Student: The target is a PqqD family protein from Knoellia sinensis, with this sequence: MMFRVPDSVAYDVIEADSDHGIGSQAGAAETVYLLSLPDGVPLVLSGMGAILWLLAAEGVTDVASAVASATGESVGSIEPLIRDYLESLVADGLLEHRPV

The starting antibody Fv, numbered sequentially along each chain, is: VH: QVQLQQSGAELARPGASVKLSCKATGYTFTDYAIQWVKQRPGQGMEWIGAIAAYSGNTRYTQKFKGKATLTADKSSSTAFMQLRSLASEDSAVYYCAREVSWYTPDNTDYWGQGTTLTVSS VL: QAVVTQESALTTSPGETVTLTCRSSTGAVTTSYYVNWVQEKPDHLFTGLIGGTSNRIPGVPARFSGSLIGDKAALTITGAQTEDEAIYFCALSILGYSVFGGGTKLTVL

Predicted structure:
Amino acid sequence: MMFRVPDSVAYDVIEADSDHGIGSQAGAAETVYLLSLPDGVPLVLSGMGAILWLLAAEGVTDVASAVASATGESVGSIEPLIRDYLESLVADGLLEHRPV
Amino acid sequence: QVQLQQSGAELARPGASVKLSCKATGYTFTDYAIQWVKQRPGQGMEWIGAIAAYSGNTRYTQKFKGKATLTADKSSSTAFMQLRSLASEDSAVYYCAREVSWYTPDNTDYWGQGTTLTVSS
Amino acid sequence: QAVVTQESALTTSPGETVTLTCRSSTGAVTTSYYVNWVQEKPDHLFTGLIGGTSNRIPGVPARFSGSLIGDKAALTITGAQTEDEAIYFCALSILGYSVFGGGTKLTVL
């Protein structure tokens, strides 16, 4: 249900190229760089995957609804895909579950 | 040079199982994912699923859950797809293809040559 | 489940610009999807062309470009060449799951 960033994961968020506008604008692409310490390789998330990781990392309790609001997608059509994606991030140690 | 070499043609009876292979050469197998696609004559392409070679994590289209099982062997740089409970609709050419990123799967660049599966009574 | 639809066939001539389209039965192809374009040449030779909706895969000629036009994805070939005669598939991907279109047979005469 709820997620958090494991202590072993470092991250950095890079907004879209500033020469093309402010990266925090609606529809702007964000890129998340992740590194599992101490021996992991850098990983890159973009697009919907980056949005999902960021929402989960912030402790958002209903990530599916938050994504639907941010993107205009129907929750029912994407919720199973969101769950599978977040669980794959947990399986890879890039997120972890926490009690509600 | 990147190559995906698929196993040879298979002939099977209804109800049997078959395991198809996709051997990767020319790149670091564990840095990529492998996806599997079904193509029947006169019909389009169906995406079956994908496997992350490093972690073994899988994704499947709902239609293929329980039908297909994807595995990967890091030591031989080979991905496998097992198809079970074979029926005539499973007769097709099956392709493996390399997916550049598991986490942002938006780029399929190299394809295997295909494996023809024929299911006959 | 989404059905992805492409033109069944298109004809063009060398030097012309042609646009292939890709649409979803569930609605507009938005920026929430990644669109992949794949070329199939004779003898089952599949080659990736476009990933991430508009990102040309390294080694792909610059005449190939991908975009969103209206509610569809599009592959544009600017200055078609005879070797571009092939079948072109789009695949719509969201969160690692993909659905292929039926393919467009492009003839270059």
């Amino acid at each position: 249900m709820m997620f958090r960033v494991p202590d072993s994961v470092a991250y950095d968020v890079i907004e879209a190229d500033s020469d093309h506008g402010i990266g925090s604008q609606a529809g702007a692409a964000e890129t998340v760089y992740l590194l599992s310490l101490p021996d992991g390789v850098p990983l890159v998330l973009s697009g919907m995957g980056a949005i999902l990781w960021l929402l989960a990392a912030e402790g958002v309790t209903d990530v599916a609804s938050a994504v639907a609001s941010a993107t205009g997608e129907s929750v029912g059509s994407i919720e199973p895909l969101i769950r599978d994606y977040l669980e794959s991030l947990v399986a890879d140690g890039l997120l972890e579950h926490r009690p509600v | 040079q990147v190559q995906l070499q698929q196993s040879g043609a298979e002939l099977a009876r209804p109800g049997a199982s078959v395991k198809l292979s996709c051997k990767a050469t020319g790149y670091t197998f564990t840095d990529y994912a492998i996806q599997w696609v079904k193509q029947r004559p006169g019909q389009g392409m169906e995406w079956i699923g994908a496997i992350a070679a490093y972690s073994g994590n899988t994704r499947y289209t709902q239609k293929f859950k329980g039908k297909a099982t994807l595995t990967a062997d890091k030591s031989s740089s080979t991905a496998f797809m097992q198809l079970r409970s074979l029926a005539s609709e499973d007769s097709a050419v099956y392709y493996c293809a390399r997916e550049v990123s598991w986490y942002t799967p938006d780029n399929t660049d190299y394809w295997g040559q295909g494996t023809t599966l024929t299911v006959s009574s | 489940q989404a059905v992805v639809t492409q033109e069944s066939a298109l004809t063009t001539s060398p030097g012309e610009t042609v646009t292939l389209t890709c649409r979803s039965s569930t609605g507009a192809v938005t920026t929430s999807y990644y669109v992949n374009w794949v070329q199939e040449k004779p003898d089952h030779l599949f080659t990736g062309l476009i990933g991430g909706t508009s990102n040309r895969i390294p080694g792909v000629p610059a005449r190939f470009s991908g975009s969103l036009i209206g509610d569809k994805a599009a592959l544009t070939i600017t200055g078609a060449q005879t070797e571009d005669e092939a079948i072109y598939f789009c695949a719509l991907s969201i969160l690692g799951y993909s659905v292929f279109g039926g393919g467009t047979k492009l003839t270059v005469l």

Tutor: Each effect rests on how a computer model rates a predicted interface, so neither structures nor outcomes are measured.

Student: What happens with VH N57D, VL Y34S and VL Y97A?

Tutor: This mutant is expected to reduce affinity. In the reference, our starting design, VH Asn57 hydrogen-bonds to target Asp92, VL Tyr34 to the backbone of target Ser46 and Gly47, and VL Tyr97 to target Asp84. The mutant has no reliable pose, but placing one aspartate near another and shortening both tyrosines could each hurt.

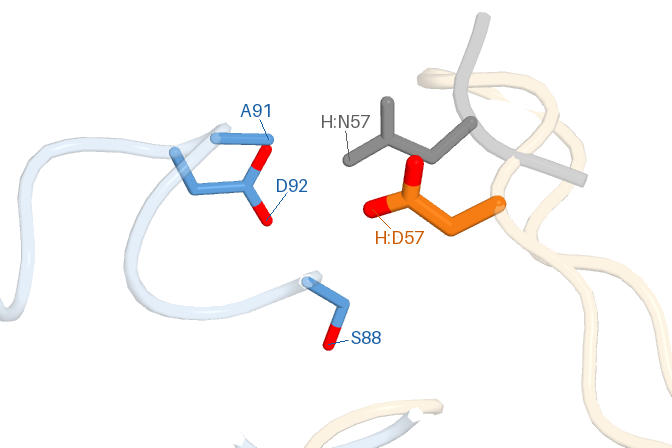
VH N57D near target Ser88, Ala91 and Asp92, with the old side chain gray, the new one orange and target residues blue. Dashes in these pictures mark polar contacts in a single prediction; the text counts only contacts that most of the models share.

Student: How about VH V100P with VL Y34E?

Tutor: The pair is expected to reduce affinity sharply, and the model cannot place it confidently. VH Val100 makes no consistent target contact, though proline could distort its loop, CDR-H3. Glutamate replaces the hydrogen-bonding VL Tyr34, so either change might be responsible.

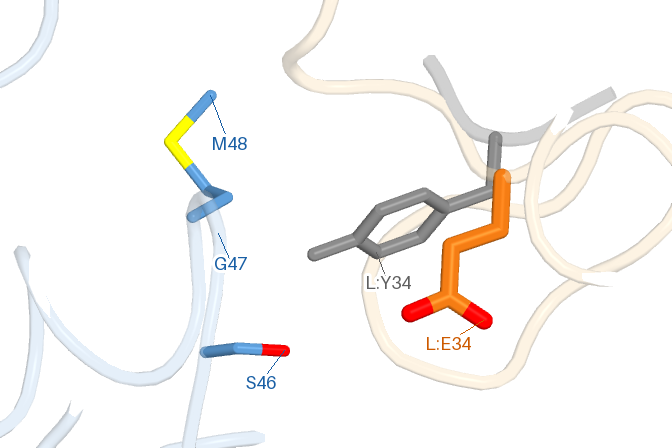
VL Y34E, overlaid on the earlier pose, with target Ser46, Gly47 and Met48.

Student: And VL Y33R with VL L95E?

Tutor: They are expected to reduce affinity greatly. VL Tyr33 only grazes target Glu73, but VL Leu95 in CDR-L3 nestles against target Met48, Leu52, Leu81, Ile82 and Tyr85. No dependable pose emerges; I suspect the cost of burying a charge in that hydrophobic patch.

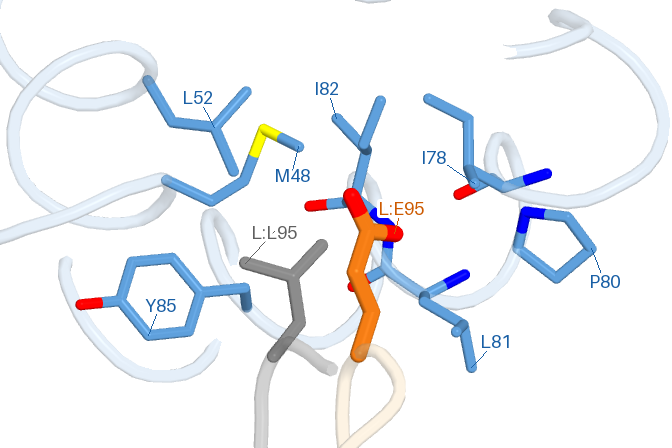
VL L95E, overlaid on the earlier pose, with target Met48, Leu52, Leu81, Ile82 and Tyr85.

Student: What about VH N57W with VL Y33M?

Tutor: That combination is expected to reduce affinity substantially. Tryptophan is much bulkier than the CDR-H2 asparagine that bonds to target Asp92, while methionine replaces a marginal contact with target Glu73. With the new pose uncertain, the cause stays open.

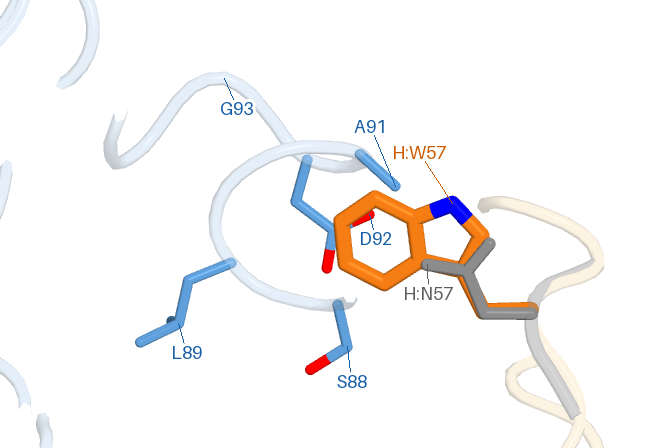
VH N57W, overlaid on the earlier pose, with target Ser88, Ala91 and Asp92.

Student: What do VH T104I and VL Y34R do?

Tutor: They are expected to reduce affinity considerably. VH Thr104 and VL Tyr34 both hydrogen-bond to the backbone of target Ser46. Isoleucine lacks a hydroxyl, and arginine's side chain can donate hydrogen bonds but not accept them. That may undo the grip on this loop, though the mutant's placement is unclear.

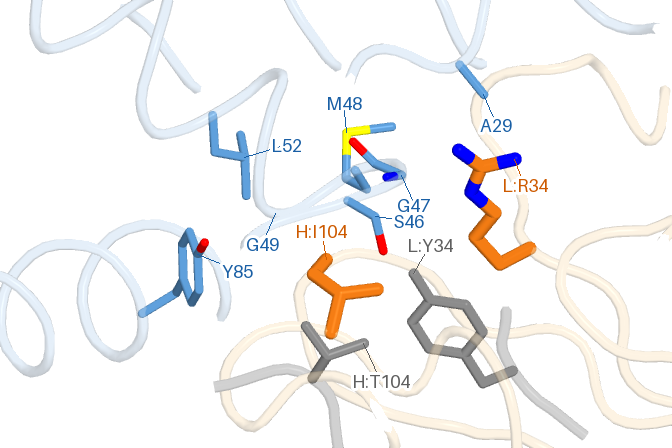
VH T104I and VL Y34R with target Ser46, Gly47, Met48 and Tyr85.

Student: Suppose we combine VH N57Y, VH Y103D and VL Y97F?

Tutor: The mutant is expected to reduce affinity markedly and has no trustworthy pose. VH Tyr103 lies against target Leu43, Leu45 and Leu89 and hydrogen-bonds to target Asp92, surroundings that should suit aspartate poorly. The other mutations also alter hydrogen-bonding residues, including the VL Tyr97 hydroxyl that meets target Asp84, so the blame may be shared.

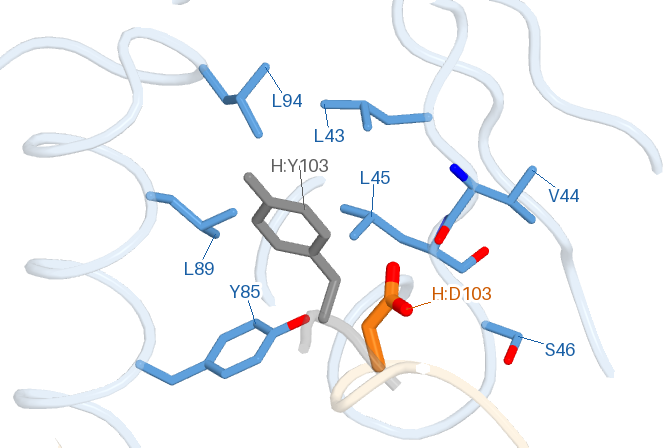
VH Y103D, overlaid on the earlier pose, with target Leu43, Leu45, Tyr85 and Leu89.

Student: What about VH A53G with VL Y34E?

Tutor: Together they are expected to enhance affinity, and this becomes the reference. Like the tyrosine, VL Glu34 bonds to the backbone of target Gly47, but it now engages the side chain of target Ser46, plausibly as an acceptor. VL Ser32 also settles against target Met48. VH position 53 has no steady contact either way, yet may share the credit. In hindsight, proline looks the likelier problem in the earlier Y34E mutant.

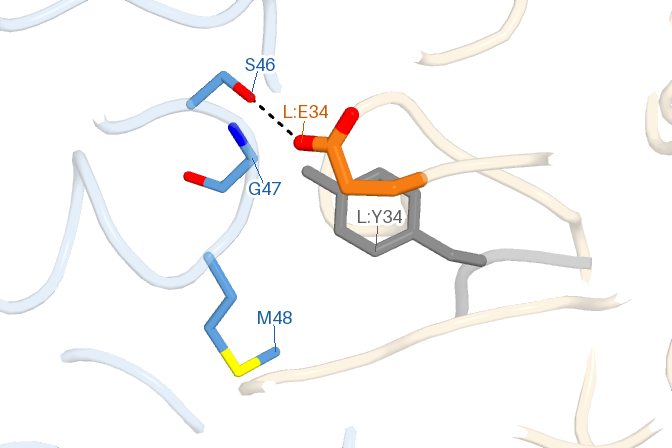
VL Y34E with target Ser46, Gly47 and Met48.

Student: How do VH Y103T and VL S54R fare?

Tutor: They are expected to reduce affinity steeply. VH Tyr103 here contacts target Leu45, Tyr85, Ser88, Leu89 and Leu94 and bonds to target Asp92, while VL Ser54 merely brushes target His20. The model finds no convincing pose, and threonine is probably too short to replace the ring.

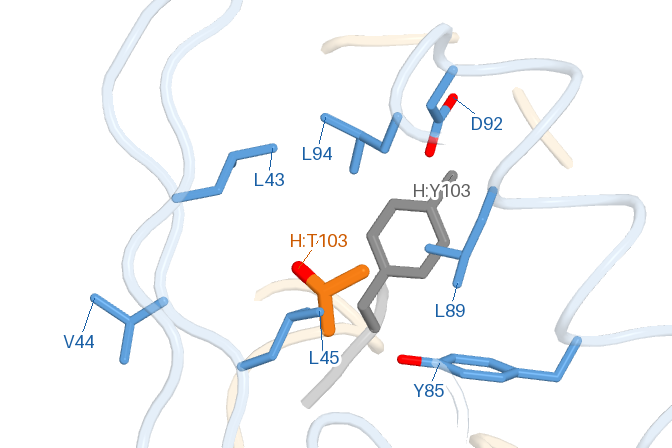
VH Y103T with target Leu45, Tyr85, Leu89, Asp92 and Leu94.

Student: And VH P105I with VL S32F and VL I94L?

Tutor: These are expected to enhance affinity, and all three carry forward. VL Ser32 in CDR-L1 contacted only target Met48, whereas phenylalanine also reaches target Val67, Thr71, Ile78, Leu81 and Ile82, a largely nonpolar surface suited to a ring. The pose shifts: VL position 94 moves from target Met48 to Leu81, VL Thr30 bonds to target Glu73, and VH Tyr103 loses its bonds to target Tyr85 and Ser88. VH position 105 stays without steady contact. Phenylalanine is the likeliest contributor, but it is not isolated.

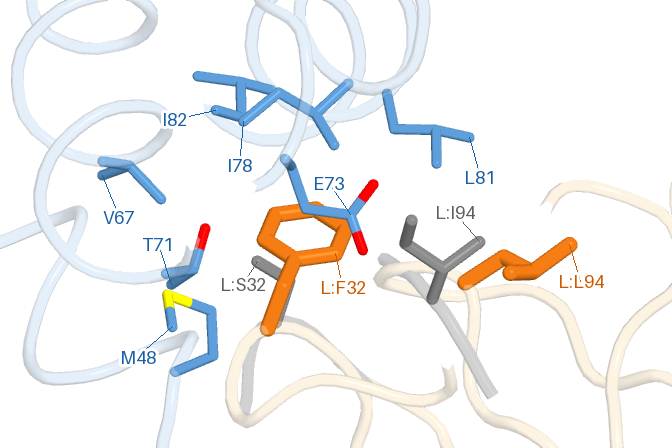
VL S32F and I94L, with the old binder overlaid on the new pose, near target Met48, Val67, Ile78, Leu81 and Ile82.

Student: What comes of VL T31G with VL S98G?

Tutor: That pair is expected to reduce affinity strongly. VL Thr31 loses only faint contacts with target Met48 and Thr71, and VL position 98 has none to lose consistently. Elsewhere, VH Thr104 leaves target Tyr85 and VL Tyr33 leaves target Glu73. These changes hardly explain the size; perhaps the glycines loosen their loops.

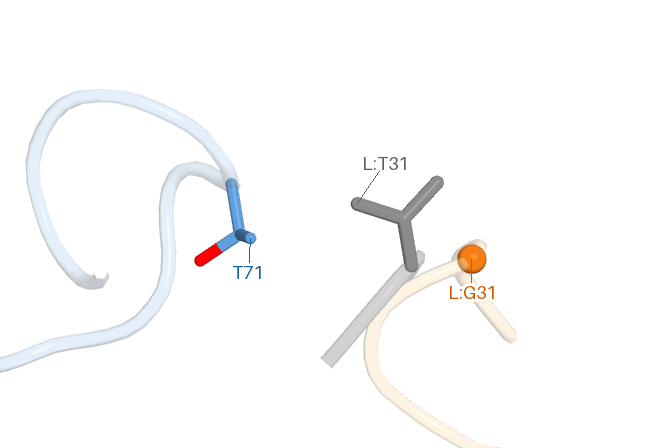
VL T31G with target Thr71.

Student: What about VH Y103F, VL Y33V and VL R56V?

Tutor: They are expected to reduce affinity severely, leaving no well-defined pose. Phenylalanine keeps the ring of VH Tyr103 but lacks the hydroxyl for target Asp92. That could matter, but VL Tyr33, which rests on target Glu73, also shrinks, and VL Arg56, though not a steady contact, might act indirectly.

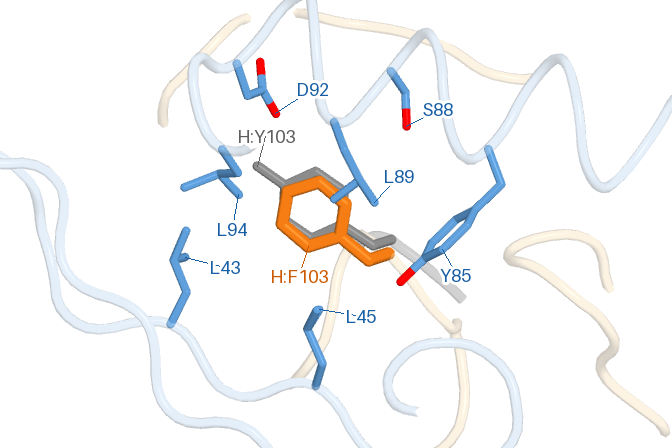
VH Y103F with target Leu43, Leu45, Leu89, Asp92 and Leu94.

Student: And VL L94I alone?

Tutor: Restoring the original isoleucine is expected to enhance affinity, giving a new reference. Both isomers contact target Leu81. VH Asp106 gains a hydrogen bond to target Ser46, while VH Thr104, VL Tyr33 and VL Leu95 lose packing against target Tyr85, Glu73 and Ile82, respectively. The credit belongs to this mutation, but the contacts give no clear reason; its earlier branch point may shape CDR-L3 better.

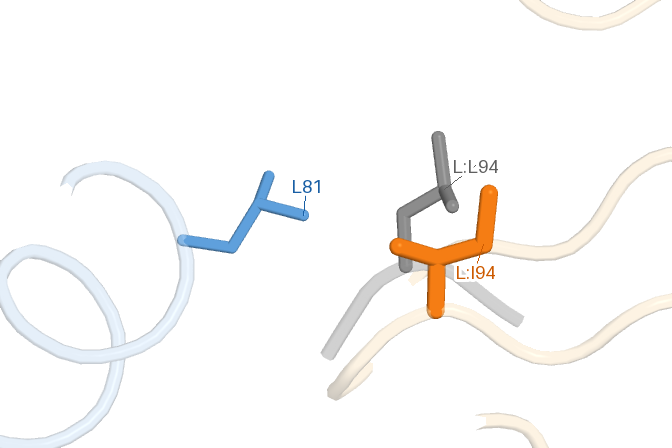
VL L94I with target Leu81.

Student: What happens with VH N57F, VL E34D and VL L95A?

Tutor: The trio is expected to reduce affinity greatly. VH Phe57 gains contact with target Ser88, Ala91 and Asp92, and VL Asp34 keeps the glutamate's bond to the target Met48 backbone. But VL Ala95 touches only target Ile82, giving up target Met48, Leu52, Leu81 and Tyr85. The pose shifts, and VH Ser101 and Asp106 lose their bonds to target Val44 and Ser46. The added ring apparently cannot compensate.

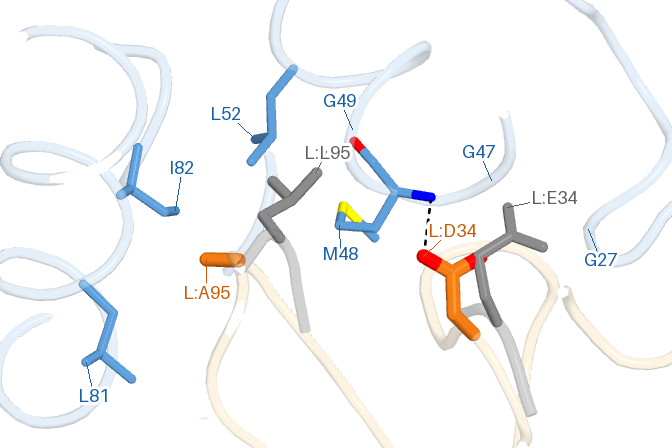
VL L95A and E34D, with the old binder overlaid on the new pose, near target Gly47, Met48, Leu52, Leu81 and Ile82.

Student: How about VH Y54F with VL L95T?

Tutor: This mutant is expected to reduce affinity substantially. VH position 54 loses its contact with target Val41, and VL Thr95 retains only target Tyr85 of leucine's partners. VH Tyr103 gains packing on that same tyrosine. Threonine seems too small and polar for the patch, though both mutations may contribute.

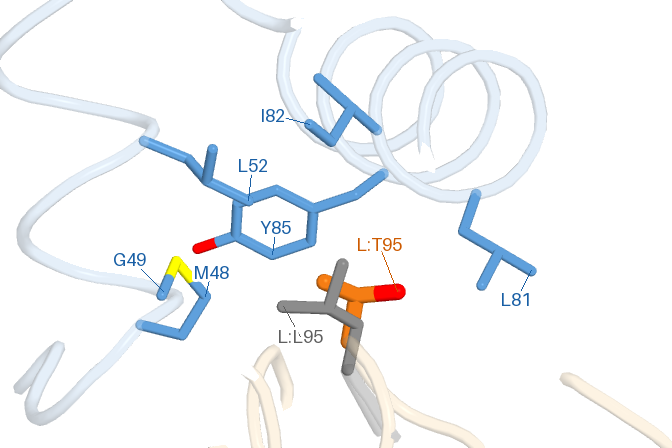
VL L95T with target Met48, Leu52, Leu81 and Tyr85.

Student: And VL F32R with VL Y33W?

Tutor: They are expected to reduce affinity sharply. VL Arg32 abandons phenylalanine's broad contact surface and rests on target Ile51, while VL Trp33, like the tyrosine, just skims target Glu73. The pose moves, and VL Glu34 loses its bond to target Met48. A charged side chain probably fits the ring's nonpolar site badly.

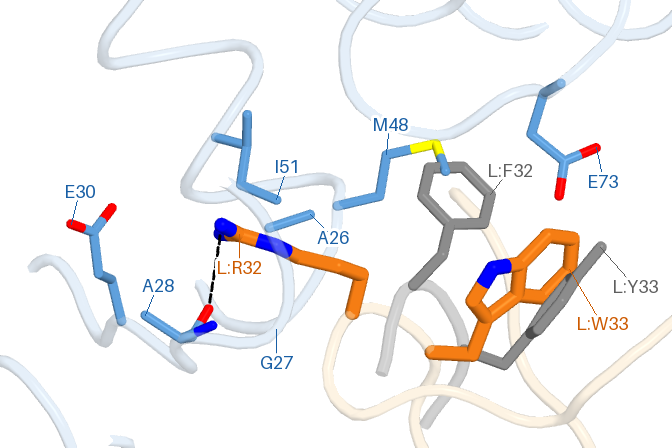
VL F32R and Y33W, with the old binder overlaid on the new pose, near target Met48, Ile51 and Glu73.

Student: What do VH S101V and VL T30F do?

Tutor: They are expected to reduce affinity considerably. VH Ser101 bonds to the backbone of target Val44, and VL Thr30 to target Glu73. The mutant cannot be positioned reliably, but both replacements lack a hydroxyl and might leave those polar groups unpartnered.

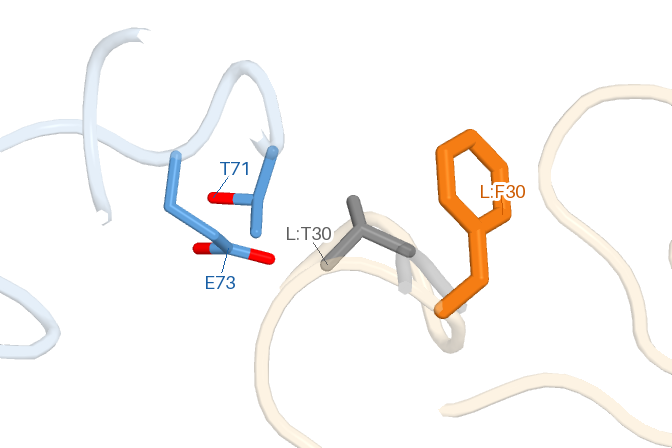
VL T30F, overlaid on the earlier pose, with target Thr71 and Glu73.

Student: What about VH T104F by itself?

Tutor: It is expected to reduce affinity markedly. Threonine lightly touches target Ser46, Gly49 and Tyr85, whereas phenylalanine presses against target Leu45 and Ser46. Closer packing is therefore no guarantee of improvement. The contacts don't show why, but the site may prefer something small and polar, which would also fit the T104I mutant.

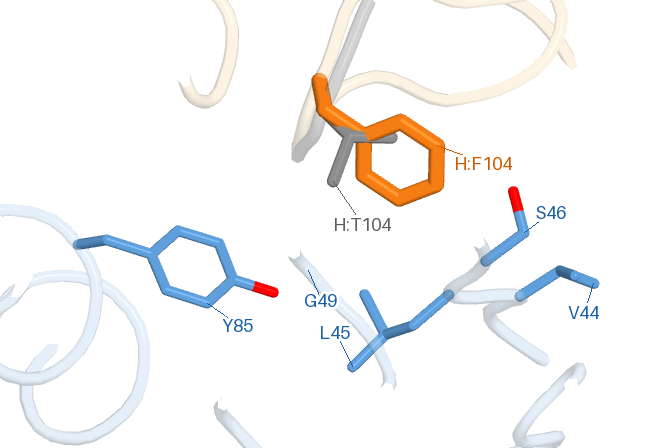
VH T104F with target Leu45, Ser46, Gly49 and Tyr85.

Student: And VH Y103N with VL Y33E and VL L95V?

Tutor: This combination is expected to reduce affinity strongly. In a shifted pose, VH Asn103 bonds to the target Ser46 backbone and keeps target Leu45, but loses target Leu43, Leu89, Asp92 and Leu94. VL Glu33 brings a like charge close to target Glu73, and VL Val95 no longer reaches target Leu81. Each is a plausible cost.

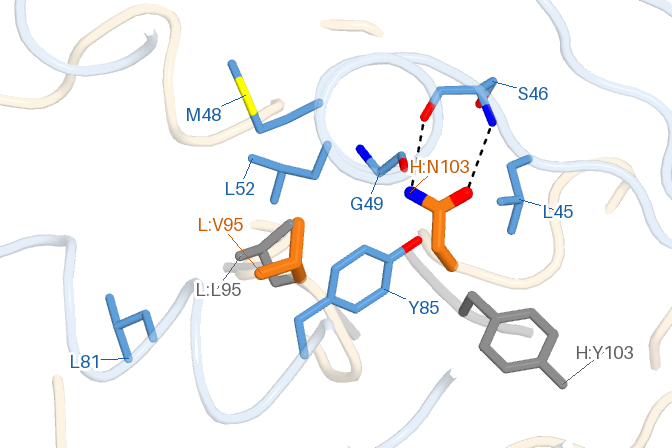
VH Y103N and VL L95V with target Leu45, Ser46, Met48, Leu52, Leu81 and Tyr85.

Student: Which design comes out best overall?

Tutor: The reference that followed VL L94I. It differs from the start by VH A53G, VH P105I, VL S32F and VL Y34E, has a confidently modelled interface, and is expected to enhance affinity greatly over the starting design.

Its sequence is: VH: QVQLQQSGAELARPGASVKLSCKATGYTFTDYAIQWVKQRPGQGMEWIGAIAGYSGNTRYTQKFKGKATLTADKSSSTAFMQLRSLASEDSAVYYCAREVSWYTIDNTDYWGQGTTLTVSS VL: QAVVTQESALTTSPGETVTLTCRSSTGAVTTFYEVNWVQEKPDHLFTGLIGGTSNRIPGVPARFSGSLIGDKAALTITGAQTEDEAIYFCALSILGYSVFGGGTKLTVL

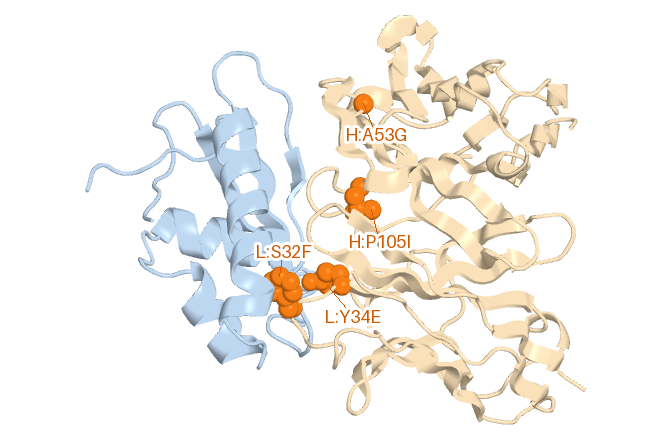
The whole final complex, with the target pale blue, the binder pale orange and side chains that differ from the start as orange spheres.

Student: So what does this target want from a binder?

Tutor: The predictions favor three anchors. Phenylalanine at VL 32 covers target Met48, Val67, Ile78, Leu81 and Ile82. Leucine at VL 95 fills the adjoining patch around target Leu52 and Tyr85, with isoleucine preferred over leucine at VL 94. Tyrosine at VH 103 offers a ring to target Leu43, Leu45, Leu89 and Leu94, and a hydrogen bond to target Asp92.

Around these, they favor VH Tyr54 against target Val41 and a set of polar partners: VH Ser101 for the target Val44 backbone, VH Asp106 for target Ser46, VL Glu34 for the target Met48 backbone, and VL Thr30 for target Glu73.

They disfavor shrinking or charging the anchors, removing those hydroxyls, placing acids beside target Glu73 or Asp92, and adding glycines at VL 31 and 98, although all of that is inferred from combined mutations. The clearest single warning is against a bulky ring at VH 104.